The surface this binder covers on a bacterial DUF86 domain-containing protein is mostly helical, with some loop, and mixes hydrophobic side chains with polar and charged ones. The binder is a 70-residue minibinder with three helices.

Target sequence: MQPDQRDAAYLWDMLDSARAVKQLSSGLDFTQYSNDRRTQLAVERSLEIIGEAAGRVSASFRSDHPEIPWRQIIGQRNVLIHEYGEIKQERIWKAVRDNIPQLVELLKPHV

Starting binder: MKKLTLKELFDKLDEAFPNDAFGQSLILDELIDKGVIKNMKAGDELSEDDIEYFKKALEEYVKEYKKEQQ

Backbone model:
Amino acid sequence: MQPDQRDAAYLWDMLDSARAVKQLSSGLDFTQYSNDRRTQLAVERSLEIIGEAAGRVSASFRSDHPEIPWRQIIGQRNVLIHEYGEIKQERIWKAVRDNIPQLVELLKPHV
Amino acid sequence: MKKLTLKELFDKLDEAFPNDAFGQSLILDELIDKGVIKNMKAGDELSEDDIEYFKKALEEYVKEYKKEQQ
């Protein structure tokens, strides 16, 4: 199977997971999120899937779509898997609030 | 600077990359790769060498970020 033919599946994984993050975080503030370990684990996994799938999208597609911040999306996965003690969830929440809604809109045309 | 905690490092990133956590991921990934950030608590202090590395890296990434914000 050719790598470029798999892009559709990876893009779908990114969009599905980004939508899941939006849904999981909907109506919460950080205090609620920080006290909800179940939601934290689901958000963490969803962001991990987004970064992994982004890394598997073909170089050709990524080059053709520079409006999507590929390097930053892939890099956030590495940031996620490291421990910074008590501020990890604050950093995750910033990504959820700052970047995820726009990522959903950027991915929609390609899925 | 003679002292910098992990929390203060993140505060500086928020000042430099306001409302853009994905934008911070590039410098954070480098800092993790170089061992500047590791399993630390918010109040833990960076070494003098790590502070120097962070300041240099921040300056470079801020220049690149501002170019992209045209």

All structures and changes in binding described here are computed, and none is measured. Substitutions are made in the binder, always on the running best, which is at first the starting design.

What follows from L to Y at position 6, K to R at position 7 and I to L at position 27?

Prediction: Together they are expected to boost binding, and this design becomes the running best. In helix 1, R7 forms a salt bridge with target E90, where lysine only grazed target I87. Y6 loses most of leucine's packing against that isoleucine, and position 27 has no lasting contact before or after. The new charge pair may explain the gain, but this design does not isolate it.

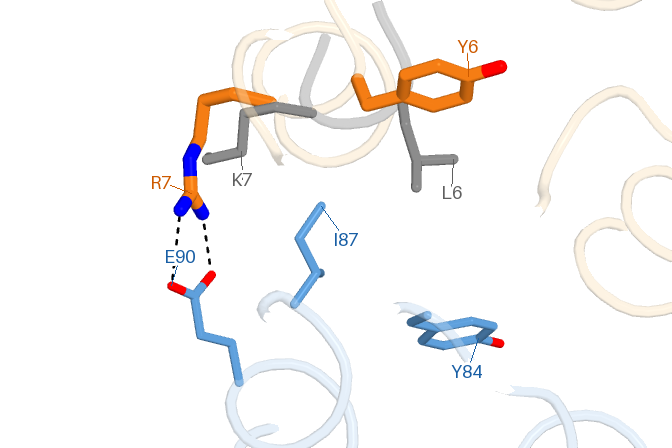
L to Y at position 6 and K to R at position 7, with old side chains gray, new ones orange, and target Y84, I87 and E90 blue. The close-ups each come from a single predicted structure, whose polar contacts are dashed; the text counts only contacts that most of the models share.

How about D to N at position 20, L to H at position 28 and E to Y at position 68?

Prediction: The design is far inferior by the score. Previously, D20 hydrogen-bonded to target D98 and N99, L28 rested against target V79, and E68 brushed target Q72. The variant cannot be placed reliably on the target, so no contacts single out a culprit.

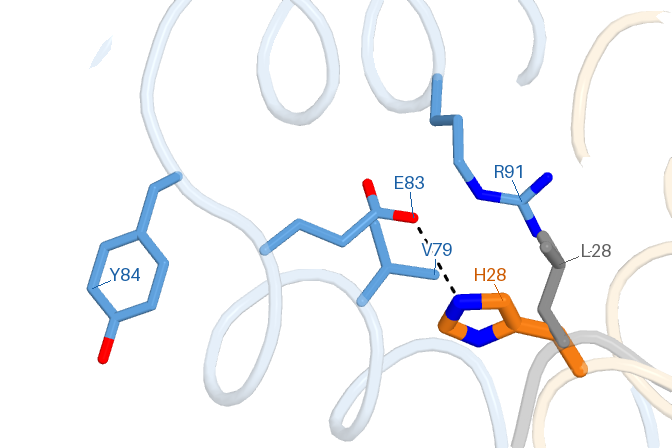
L to H at position 28, with target V79, E83, Y84 and R91.

Suppose we combine F to L at position 10, L to P at position 26 and N to D at position 39?

Prediction: The combination is predicted to be harmful. Position 10 trades target I87 for K88, position 26 nearly lets go of target R71, and position 39 moves its hydrogen bond from the backbone of target G85 to that of Y84. The binder shifts, and its D20 loses both hydrogen bonds. Proline may distort helix 2, though the three effects cannot be separated.

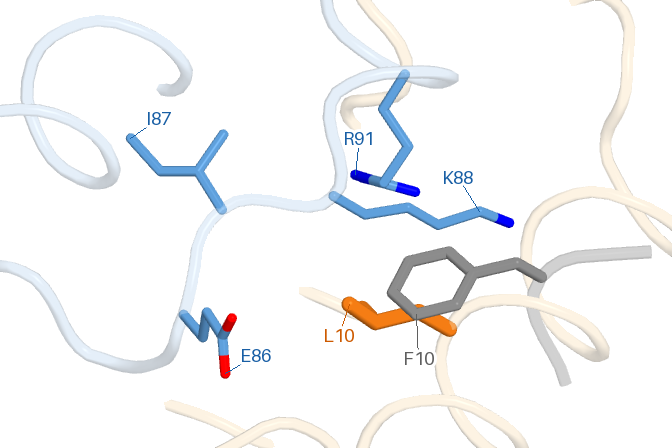
F to L at position 10, with target E86, I87, K88 and R91.

What does G to F at position 23 do?

Prediction: It is predicted to diminish binding sharply. Glycine, in helix 2, lies just within reach of target Q72, while the variant has no dependable placement. There is probably no room for a ring.

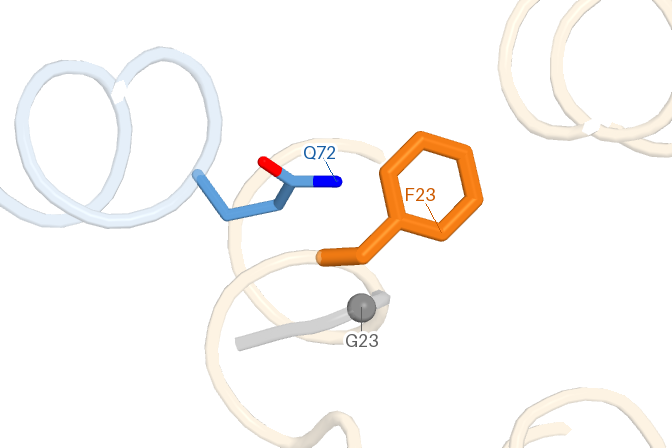
G to F at position 23, beside target Q72.

What if F to L at position 10 comes with K to E at position 38 and M to F at position 40?

Prediction: By the score, this is inferior to the running best. L10 keeps target I87 but loses target R91, as does the salt bridge from binder D14. Both loop positions give up light contacts around target Y84. Leucine may be a poor partner for the arginine, but it is not tested alone.

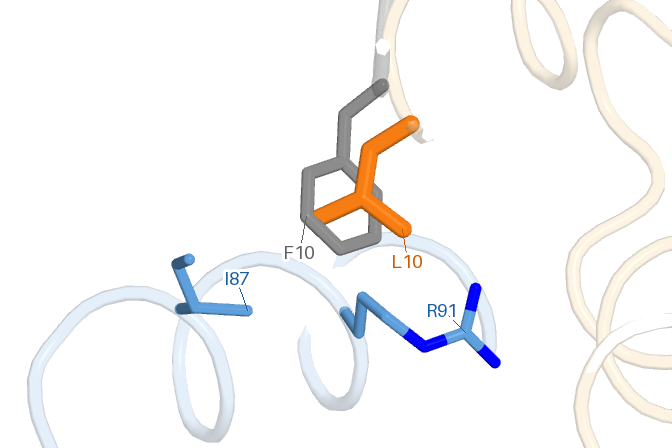
F to L at position 10, with target I87 and R91.

And D to Y at position 14?

Prediction: The substitution is predicted to be very harmful. Aspartate forms a salt bridge with target R91 and lies against target K94. With tyrosine no trustworthy complex emerges, plausibly because this basic patch needs a negative partner.

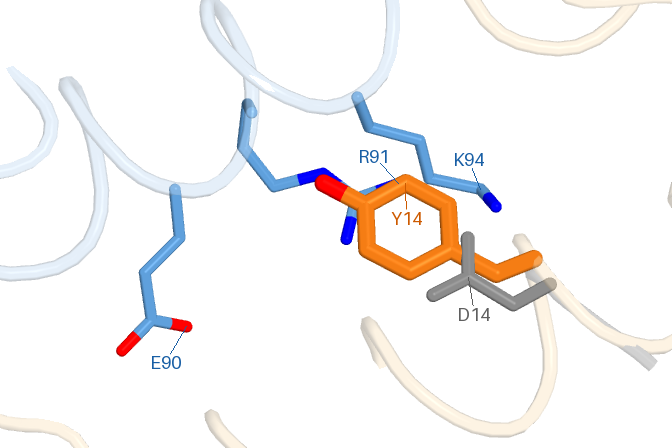
D to Y at position 14, overlaid on the earlier pose, with target E90, R91 and K94.

How does R to I at position 7 fare?

Prediction: Modelled binding diminishes. Isoleucine cannot replace the salt bridge to target E90 and finds no other stable contact, which supports the idea that arginine contributes to the first design's gain.

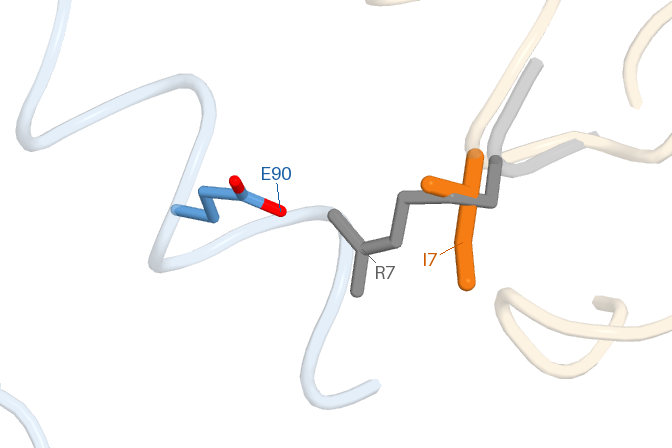
R to I at position 7, with target E90.

What comes of G to A at position 23, A to S at position 42 and K to E at position 55?

Prediction: The score rates this design far inferior. Position 23 now grazes target R71 instead of Q72, position 42 loosens its packing against target I87, and position 55 stays off the interface. The binder shifts, breaking the hydrogen bonds of its D20. Given the phenylalanine result, even a methyl group may crowd position 23, though the other substitutions could contribute.

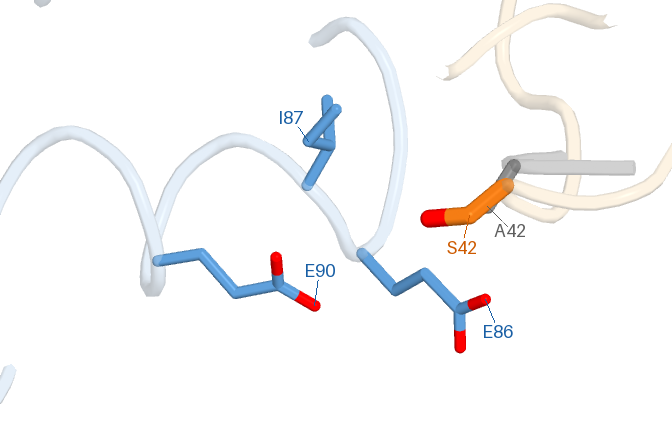
A to S at position 42, with target E86, I87 and E90.

What would you expect from K to P at position 38?

Prediction: Binding is expected to diminish greatly. This loop lysine only skims target E83 and Y84, yet the variant finds no convincing placement. Such light contacts do not explain the loss; proline may restrict the loop's shape.

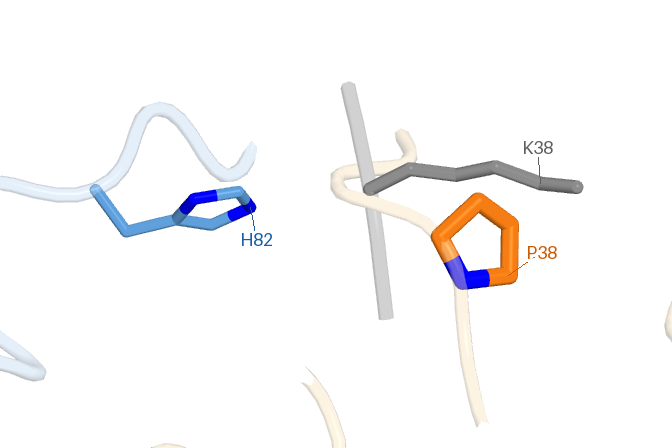
K to P at position 38, overlaid on the earlier pose, with target H82.

Next door, what about I to L at position 37?

Prediction: It is predicted to be harmless, with about the same score, and is not kept. Packing against target Y84 gives way to a backbone hydrogen bond with target H82, perhaps an even trade.

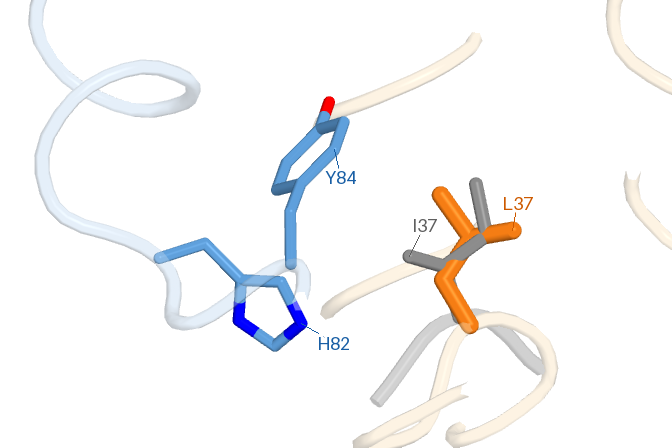
I to L at position 37, with target H82 and Y84.

Where does L to F at position 26 lead?

Prediction: The result is inferior by the score. Both side chains lie against target R71, and binder E68 even gains a salt bridge to it, so the contacts leave the decline unexplained.

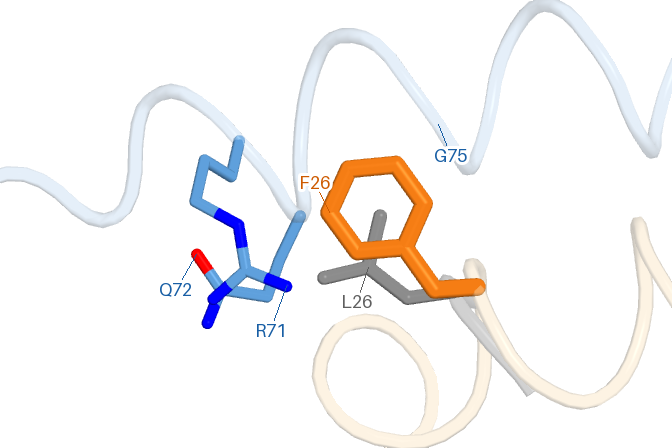
L to F at position 26, with target R71, Q72 and G75.

What happens with D to S at position 14?

Prediction: Predicted binding diminishes steeply. Serine lacks the charge that pairs with target R91, and the binder's placement becomes uncertain. Since small and large neutral residues both fare badly here, lost charge is a likelier cause than size.

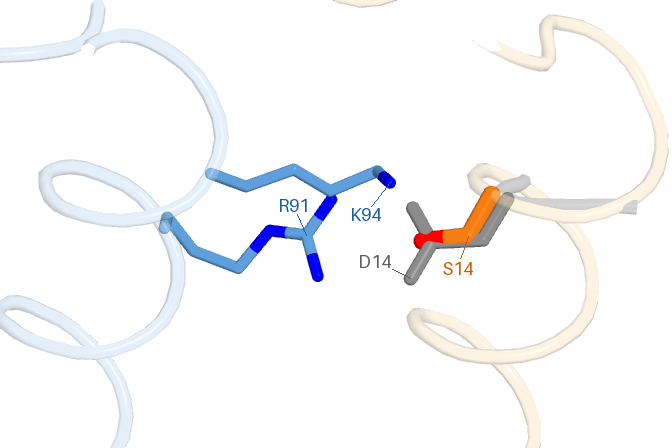
D to S at position 14, overlaid on the earlier pose, with target R91 and K94.

And the same exchange elsewhere, D to S at position 20?

Prediction: It is predicted to be highly harmful. Aspartate's hydrogen bonds to target D98 and N99 give way to faint contact with target K94 and N99, and binder F22 loses target A95. The aspartate may anchor the loop leading into helix 2.

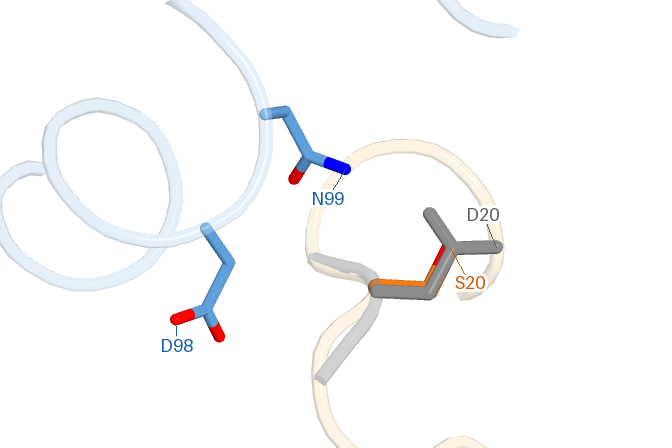
D to S at position 20, with target D98 and N99.

What is the effect of F to N at position 10?

Prediction: It is predicted to boost binding, and this design becomes the running best. Phenylalanine lay against target I87 and R91, whereas asparagine hydrogen-bonds to that arginine. Binder Y6 now settles against target I87 and hydrogen-bonds to target E83 and R91. A small amide may make room for the tyrosine while offering a polar group that leucine lacks. These gains apparently outweigh losing binder D14's salt bridge to target R91 and two backbone hydrogen bonds to target D98.

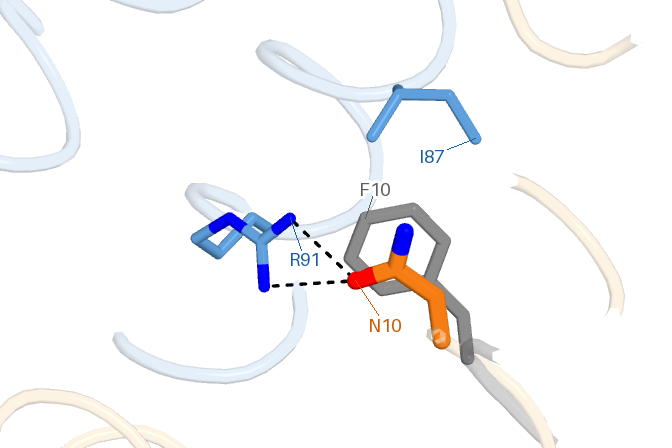
F to N at position 10, with target I87 and R91.

What does E to G at position 68 bring?

Prediction: The substitution is expected to be harmless but no help, and the running best stands. Glutamate, near the binder's end, only brushes target Q72, so glycine probably has little to lose by dropping that contact.

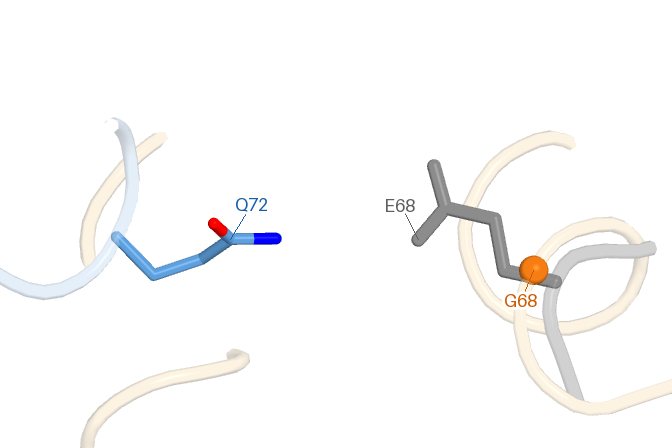
E to G at position 68, with target Q72.

How does D to S at position 29 compare?

Prediction: It is far inferior by the score. Serine keeps a hydrogen bond to target N78 but now rests against target G75 instead. Farther away, binder Y6 loses target I87 and R91, and binder R7 loses a salt bridge to target E86. Aspartate may help keep the whole interface aligned.

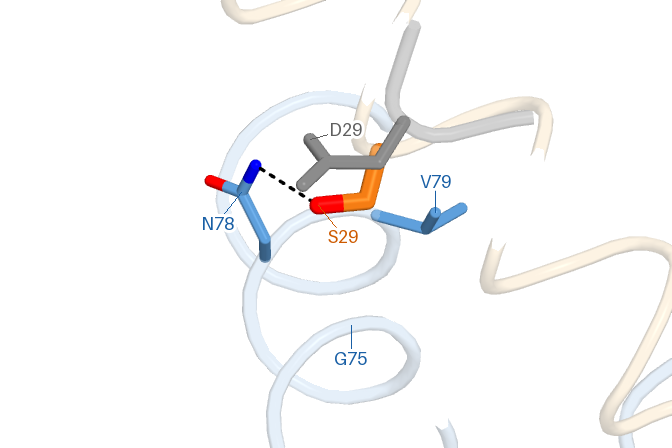
D to S at position 29, with target G75, N78 and V79.

What about N to T at position 19?

Prediction: This is predicted to be strongly harmful. Threonine sits against target D98, which asparagine only grazed, and binder R7 and N10 gain packing against target I87. These added contacts do not account for the loss.

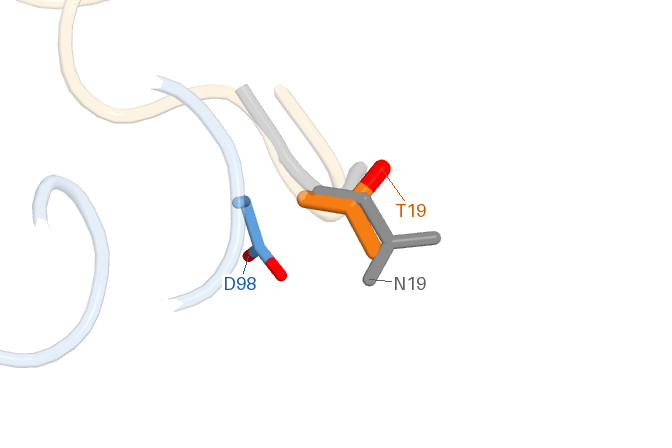
N to T at position 19, with target D98.

The overall best design carries L to Y at position 6, K to R at position 7, F to N at position 10 and I to L at position 27. By the score it is far superior to the start, and its interface is modelled with confidence.

Final binder: MKKLTYRELNDKLDEAFPNDAFGQSLLLDELIDKGVIKNMKAGDELSEDDIEYFKKALEEYVKEYKKEQQ

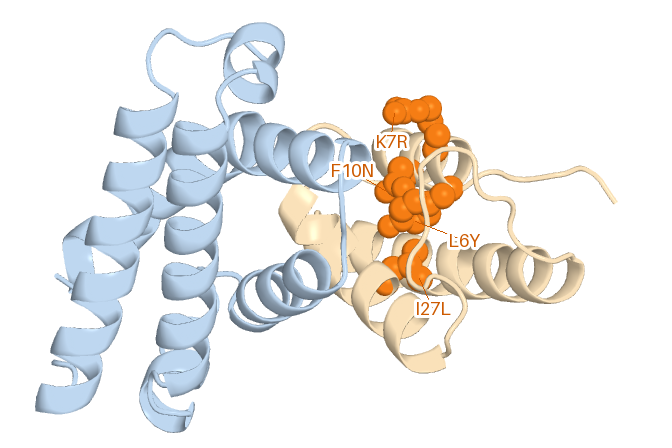
The final complex, with the target pale blue, the binder pale orange and side chains that differ from the start as orange spheres.

So what does this target want? On binder helix 1, the predictions favor polar and charged partners: Y6 and N10 hydrogen-bonding to target R91, R7 pairing with target E86 and E90, and an acidic D14, now paired with target K94. They also favor aspartate at positions 20 and 29, facing target N99 and N78.

Helix 2 supplies much of the hydrophobic packing, with A21 and F22 around target A95, L26 against target R71, and L28 and I32 against target V79. The predictions favor keeping binder G23 and N19, and avoiding neutral replacements for the three aspartates, isoleucine at position 7, phenylalanine at 23 or 26, and proline at 38.